Nanobody mutations against a Chloroflexota DUF3349 domain-containing protein

The nanobody covers a largely helical surface of its target, a DUF3349 domain-containing protein from Chloroflexota, where a run of acidic and polar residues lies beside a hydrophobic patch. All structures and binding effects here are computed predictions, and none has been measured. Numbering is sequential along each chain, with no antibody scheme applied.

Target sequence: MMPSKENMSEYFQRLLKVLQCAFTVPLWKEEYLPLIYYLYEETDLTEREVAFIVGQLISSNYMDVIHDVSEARTDFEPDENDMEELITRLEGCGFGAWAKDSIGYK

Starting nanobody: EVQLVESGGGLVQPGGSLRLSCVGSGRAVFLLSMGWYRQAPGQEPEFLARIKVLGKIEYADSVKGRFTISRDLAKSTVYLQMDYLKPEDTAVYYCNAGPLRIRPAAWGQGTQVTVSS

Predicted starting complex, target first:
């Protein structure tokens, strides 16, 4: 089942707001691929949930973003500086509070 | 950058218990998955347990049922409760933060656990 904006849970709606605070669109692949990597590798979000939320962030076709998720899963590896910068942006926009409220989310 | 400090290791008899602690410093350490590994001399590190950012816990089959990972977000601390310890559990235990499959994550300095009569 693919989430949509209309049936997206409050927790995913809040996540989108955090991402919109952390990133200024238009956002290029070099900038959002580390985000995809982090969301997939460090959280319990599914591949499809990551593709949906990033697609909403960058106003892009879900099918194009799902290919980017596949790349992040297999071939992409952000360096330590990219990850630290990403975490700093997310922290400044309330990602920590969102994550704490989402503990145990299924 | 994330810095990690392990503690709680020591010498224990077979069947005994230890609780390891890993204190993280630096901003937003709980925004990374946190895990425990161990390494015996001449071997590759062995994954033991991981807790992901949203709370999902994974264990290696070798320690499932004997080891328990937990965390205290307010103290930026991850714990490993180790019960029913065996001589083969003798190793240096490391905590780490971040992605593990693709490149080395941040590692602590390690704490020695020795299980011996």
């Amino acid at each position: 089942m693919m989430p949509s904006k209309e049936n997206m849970s409050e927790y995913f709606q809040r996540l989108l707001k955090v991402l919109q605070c952390a990133f200024t669109v238009p956002l290029w692949k070099e900038e959002y691929l580390p985000l995809i990597y982090y969301l997939y590798e460090e959280t319990d979000l599914t591949e499809r949930e990551v593709a949906f939320i990033v697609g909403q962030l960058i106003s892009s076709n879900y099918m194009d973003v799902i290919h980017d998720v596949s790349e992040a899963r297999t071939d992409f590896e952000p360096d330590e500086n990219d990850m630290e910068e990403l975490i700093t942006r997310l922290e400044g926009c309330g990602f920590g509070a969102w994550a704490k409220d989402s503990i145990g989310y299924k | 950058e994330v810095q990690l400090v392990e503690s709680g290791g020591g010498l224990v008899q077979p069947g005994g218990s230890l609780r390891l602690s890993c204190v993280g410093s630096g901003r937003a350490v709980f925004l990374l998955s946190m895990g425990w590994y161990r390494q015996a001399p001449g071997q590759e590190p062995e994954f033991l347990a991981r807790i992901k950012v949203l709370g999902k816990i994974e264990y290696a089959d070798s320690v499932k049922g004997r080891f328990t990972i937990s965390r205290d977000l307010a103290k930026s601390t991850v714990y490993l409760q180790m019960d029913y310890l065996k001589p083969e559990d003798t190793a240096v235990y490391y905590c780490n933060a971040g992605p593990l499959r693709i490149r080395p994550a941040a590692w602590g300095q390690g704490t020695q656990v020795t299980v011996s009569s």

The starting nanobody is the first working design. Each mutant is made from the working design and replaces it only if predicted to be better.

S33A/V53I changes two binder residues that meet target Glu42. Ser33 in CDR1 hydrogen-bonds to it through side chain and backbone, while Val53 in CDR2 forms a backbone-to-backbone bond with it and rests against it and Thr43. In the prediction, the pair neither helps nor hurts binding. Ala33 loses the side-chain bond and Ile53 reaches target Phe95, so a loss and a gain may cancel.

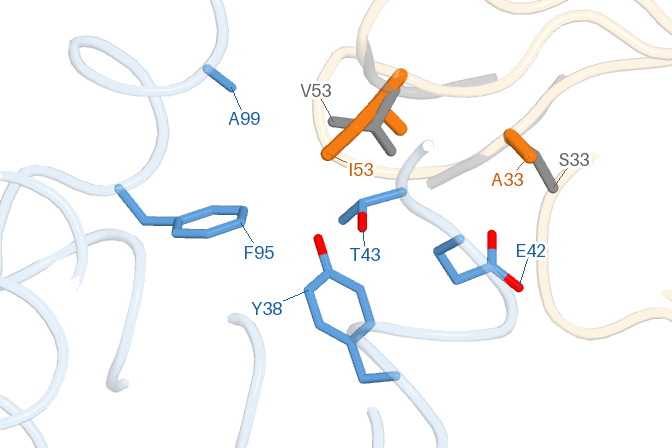
S33A and V53I near target Glu42, Thr43 and Phe95, with old side chains gray, new ones orange and target residues blue. The close-ups each come from a single predicted structure, whose polar contacts are dashed; the text counts only contacts that most of the models share.

L31N/G55R replaces Leu31 in CDR1, which lies against target Ile87, Glu91 and Phe95 and bonds to Tyr38 through its backbone, and Gly55 in CDR2, which grazes target Asp44. This binder is predicted to engage the target far less tightly than the working design. No reliable pose emerges. A polar amide may suit the hydrophobic patch poorly, but the bulky arginine could also be responsible.

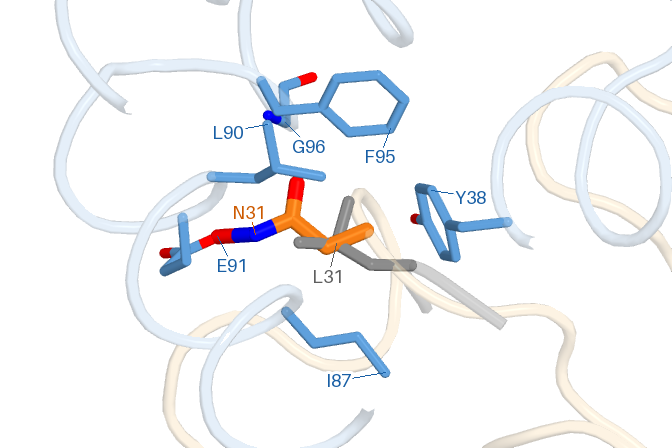
L31N with target Tyr38, Ile87, Glu91 and Phe95.

V53W puts tryptophan in place of the valine that sits against target Glu42 and Thr43. The mutant will presumably bind much more weakly than the working design. Its placement on the target is uncertain. The indole is probably too large to fit while the backbone stays bonded to Glu42.

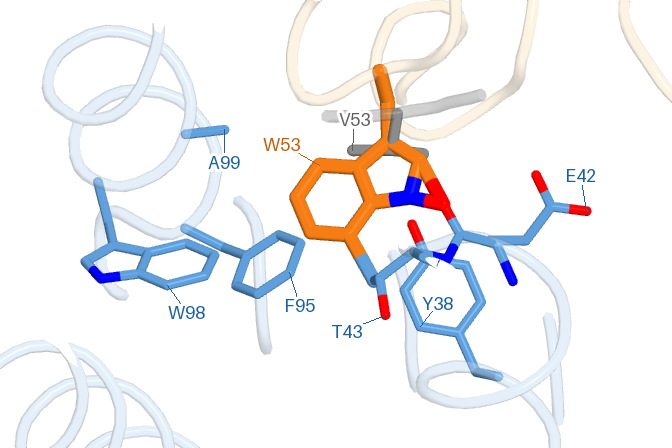
V53W with target Tyr38, Glu42, Thr43 and Phe95.

L31D/L54Q changes Leu31, on the target's Ile87 and Phe95 patch, and Leu54 in CDR2, which nestles among target Thr43, Asp44, Trp98 and Ala99. According to the prediction, this makes the binder far worse at holding the target. There is no dependable pose. Both sites trade hydrophobic contact for polar groups, and Asp31 would bring negative charge near target Glu91, though the two effects cannot be separated.

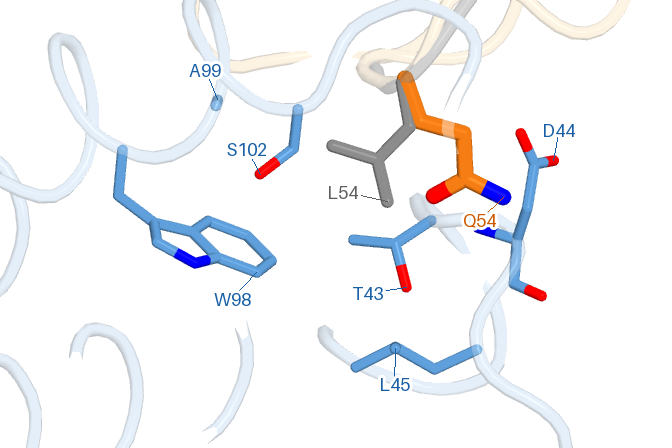
L54Q, laid onto the earlier design's pose, with target Thr43, Asp44, Trp98 and Ala99.

L54Y alone swaps the leucine beside target Thr43 and Trp98 for a phenol ring. We'd expect binding to be far weaker than the working design's. The complex does not settle into a clear arrangement, which suggests that the site cannot accommodate the ring, its hydroxyl, or both.

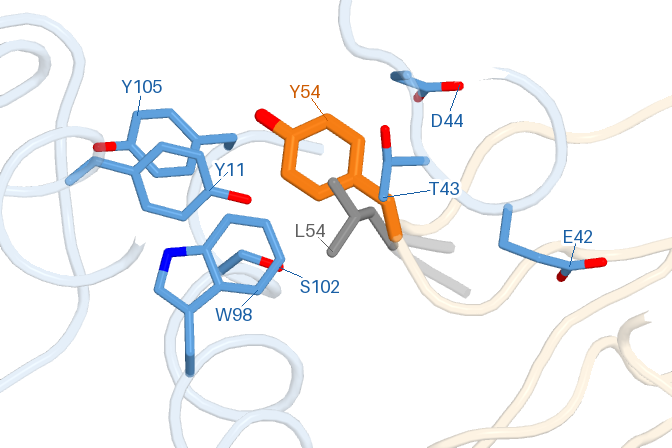
L54Y with target Tyr11, Thr43, Asp44 and Trp98.

R101S removes a CDR3 arginine that forms a salt bridge with target Glu41 and a hydrogen bond to the backbone of target Arg73. Modelled binding neither gains nor suffers. Ser101 has no lasting contact, and binder Arg27 loses its bridge to Glu91, but binder Arg103 now pairs with target Glu80 and Glu84. The acidic surface seems to offer alternative partners that make up the difference.

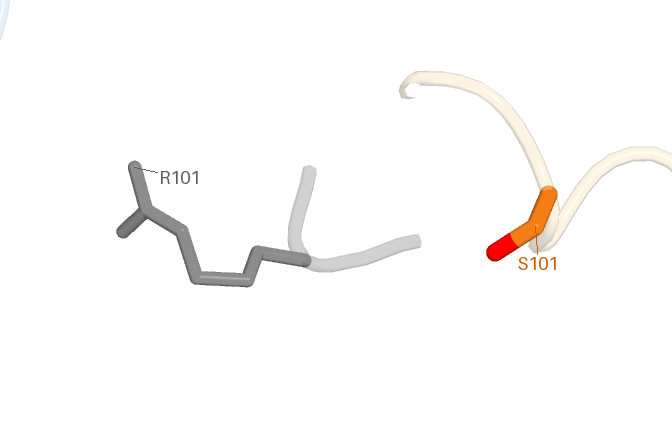
R101S, with the old binder laid onto the new pose and no target residue close enough to be drawn.

L54F offers a ring without a hydroxyl where leucine touches target Thr43, Asp44, Trp98 and Ala99. This binder is expected to engage the target much less tightly than the working design. No credible pose is found. Since phenylalanine fares as tyrosine does, ring size or shape is the likelier obstacle, and hydrophobicity alone appears insufficient.

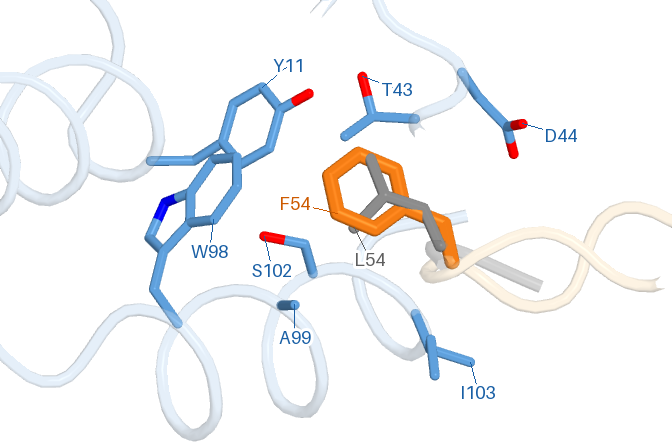
L54F with target Thr43, Asp44, Trp98 and Ala99.

K52D/R101H alters Lys52 in CDR2, which brushes the target from Glu41 to Asp44, and Arg101, the partner of Glu41. The mutant will presumably bind far more weakly than the working design, and its pose is unresolved. Because serine is tolerated at 101, suspicion falls on placing aspartate beside three target carboxylates, although neither mutation is tested alone.

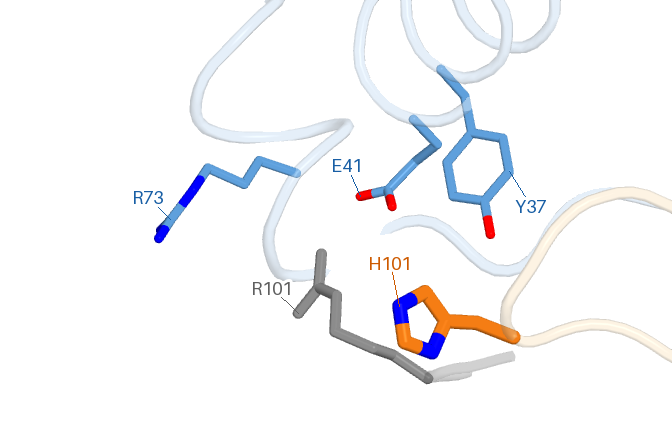
R101H with target Tyr37, Glu41 and Arg73.

F30I/P99R replaces Phe30 in CDR1, which leans on target Gly96 and Lys100, and Pro99 in CDR3, which touches target Tyr37 and Glu42. The prediction makes this binder better at holding the target, and it becomes the working design. Ile30 contacts Gly96 and Ala99. Arg99 forms a salt bridge with Glu41 and a backbone hydrogen bond to Glu42, while the backbone of binder Leu54 bonds to Asp44. Better charge pairing and a snugger fit are both plausible, and the gain belongs to the pair.

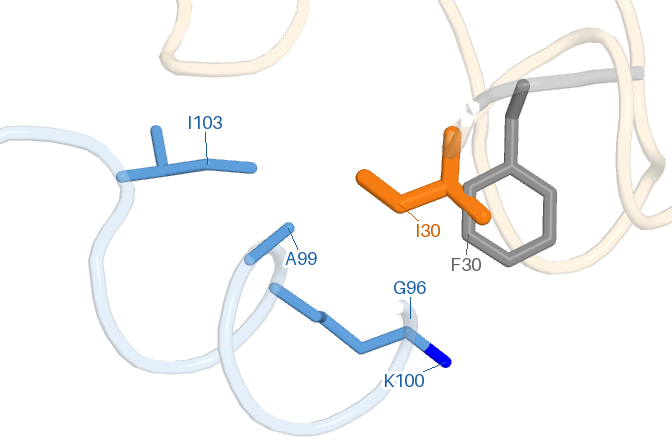
F30I with target Gly96, Ala99, Lys100 and Ile103.

L32Y enlarges a CDR1 residue that now touches target Glu42 and Ile87. We'd expect stronger binding than the working design's, so the mutation is carried forward. Tyr32 keeps only the Ile87 contact, and neighboring Ser33 settles against Glu42. The ring may cover Ile87 better, but the contacts do not clearly explain the gain.

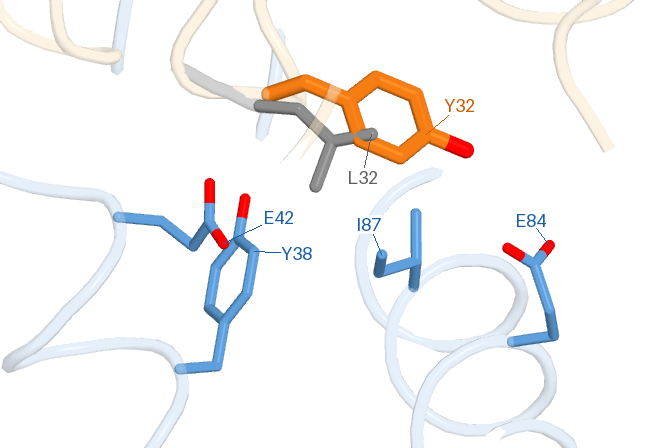
L32Y with target Tyr38, Glu42, Glu84 and Ile87.

S33V/V53P changes both Ser33 and Val53, which hydrogen-bond to target Glu42, with Val53 also touching Thr43 and now Phe95. Predicted binding suffers badly, and no trustworthy pose remains. Valine lacks serine's hydroxyl and proline has no backbone NH to donate, so the pair may undo the attachment to Glu42 from two sides.

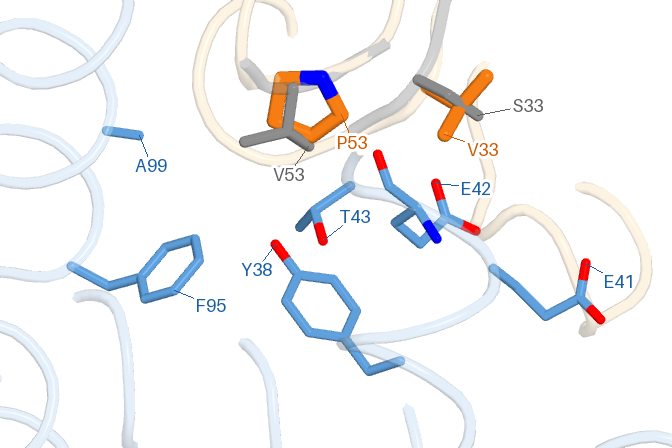
V53P and S33V, laid onto the earlier design's pose, with target Glu42, Thr43 and Phe95.

G55Q/I102V adds a side chain at Gly55, at the edge of target Asp44, and shortens Ile102 in CDR3, which has no stable contact. This binder is predicted to engage the target less tightly than the working design. Gln55 touches target Ile103 and bonds to Asp44 through its backbone, Val102 stays free, and Ser33 fits less closely against Glu42. Losing glycine may strain the CDR2 turn, but the contacts leave the cause open.

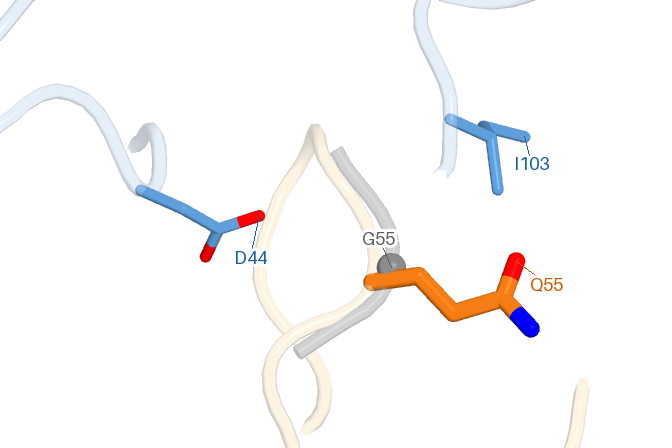
G55Q with target Asp44 and Ile103.

P104Y replaces a CDR3 proline that makes no consistent contact with the target. The mutant will presumably bind on par with the working design, and it is not kept. Tyr104 reaches target Glu80 and Met83, but this peripheral contact apparently adds little, or is offset by the loss of proline's rigidity.

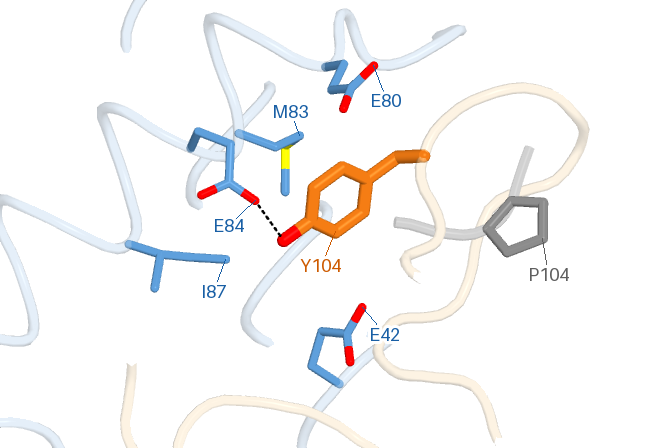
P104Y with target Glu80, Met83 and Glu84, with the old binder laid onto the new pose.

L54Y/G98R changes Leu54, now among target Thr43, Leu45, Trp98 and Ala99, and Gly98 in CDR3, which only skims target Glu42. According to the prediction, the binder becomes far worse at holding the target. It has no convincing pose. L54Y alone has the same effect on the starting design, so little can be concluded about Arg98.

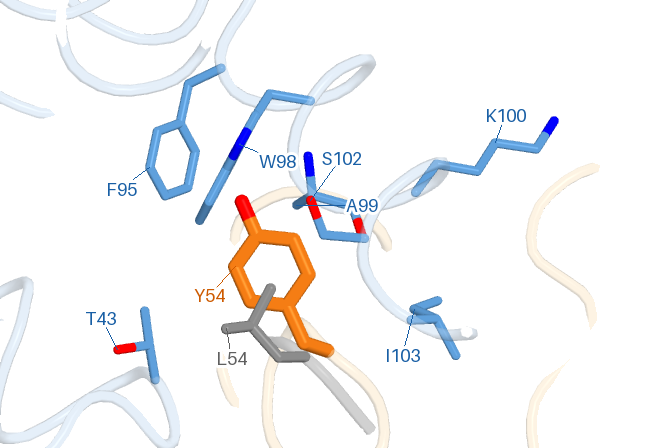
L54Y, laid onto the earlier design's pose, with target Thr43, Trp98 and Ala99.

I30V trims one carbon from the CDR1 isoleucine resting on target Ala99. We'd expect binding to be weaker than the working design's. Val30 touches Gly96 instead, and although binder Leu31 picks up contact with Phe95, Ser33 eases away from Glu42. The shorter side chain probably lets the loop sit in a less favorable position.

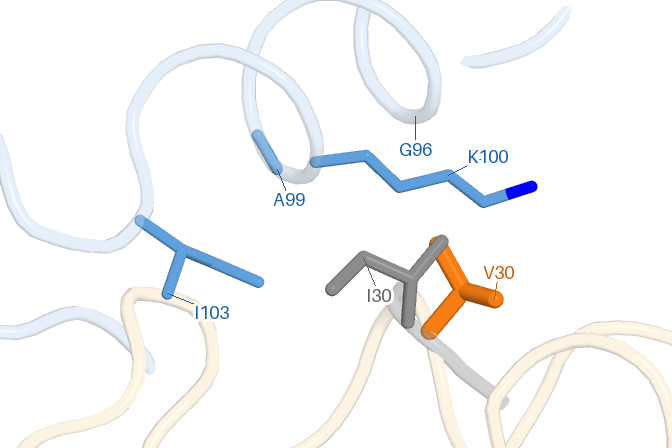
I30V with target Gly96, Ala99 and Lys100.

I30M/R101K exchanges Ile30, against target Ala99, and Arg101, which by now only grazes target Glu77. The pair hurts computed binding. Met30 contacts Gly96 in place of Ala99, as valine does, and Lys101 finds no regular partner. This fits a preference for isoleucine's shape at 30, though the lysine may contribute.

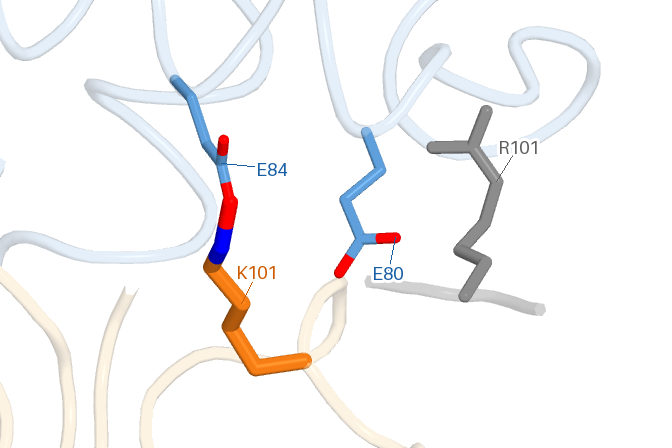
R101K with target Glu80 and Glu84, with the old binder laid onto the new pose.

L100R puts a positive charge on a CDR3 residue that scarcely reaches target Pro78. This binder is predicted to engage the target about as tightly as the working design. Arg100 lies against Tyr37 and Met83 and forms a salt bridge with Glu42, while Ser33 loses its side-chain bond to that glutamate. One partner for Glu42 seems simply to displace another.

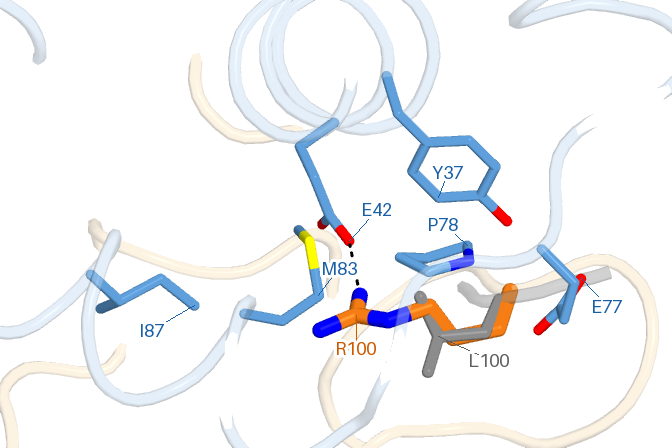
L100R with target Tyr37, Glu42, Pro78 and Met83.

L100I changes only the branching of that same leucine near target Pro78. The mutant will presumably bind on a level with the working design. Ile100 makes no persistent contact, and with leucine, arginine and isoleucine faring alike, the position appears permissive.

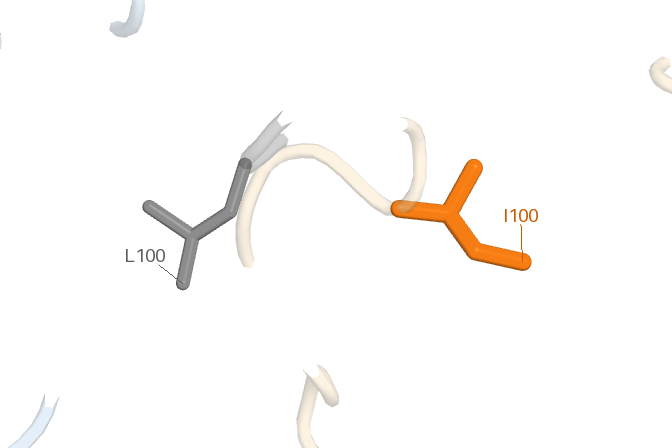
L100I, with the old binder laid onto the new pose and no target residue close enough to be drawn.

V53I, this time alone, lengthens the valine that touches target Glu42, Thr43 and Phe95 and bonds to the Glu42 backbone. According to the prediction, it makes the binder better at holding the target, and it is kept. Ile53 retains all those contacts and adds Tyr38, so the extra carbon probably fills spare room. The earlier neutral result for S33A/V53I could reflect a cost of Ala33 or the different background.

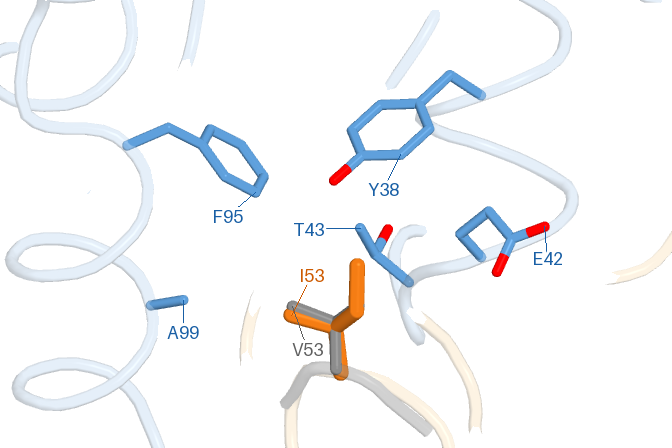
V53I with target Tyr38, Glu42, Thr43 and Phe95.

The best design overall carries F30I/L32Y/V53I/P99R. It is predicted to bind far better than the starting nanobody, with moderate confidence in the modelled interface.

Final nanobody: EVQLVESGGGLVQPGGSLRLSCVGSGRAVILYSMGWYRQAPGQEPEFLARIKILGKIEYADSVKGRFTISRDLAKSTVYLQMDYLKPEDTAVYYCNAGRLRIRPAAWGQGTQVTVSS

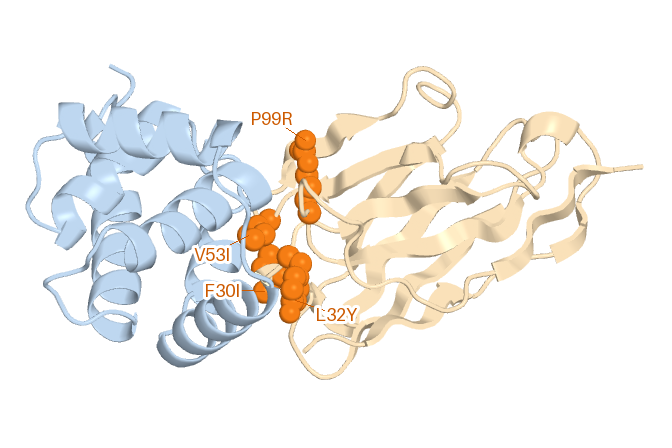
The whole final complex, with the target pale blue, the binder pale orange and side chains that differ from the start as orange spheres.

The predictions favor a binder that hydrogen-bonds along the target's Glu41 to Asp44 stretch and fits closely against the hydrophobic surface beside it. Binder Ser33 and the backbone of Ile53 hold target Glu42, and the backbone from Leu54 to Lys56 holds Asp44. Binder Arg99, introduced together with Ile30, pairs with target Glu41, while binder Arg27 pairs with Glu84 and Glu91.

For the hydrophobic contacts, the predictions favor medium-sized aliphatic side chains: isoleucine at 30 against target Ala99, leucine at 31 against Ile87, isoleucine at 53 against Tyr38 and Phe95, and leucine at 54 against Trp98. A ring is favored at 32, where tyrosine meets Ile87. CDR3 positions 100, 101 and 104 accept some substitutions, but the new contacts made by Arg100 and Tyr104 bring no predicted gain.

The clearest things to avoid are tryptophan at 53, aromatic rings at 54 and valine at 30. On the weaker evidence of paired mutations, the predictions also disfavor polar residues at 31 and 54, aspartate at 52, valine at 33 with proline at 53, and replacing Gly55.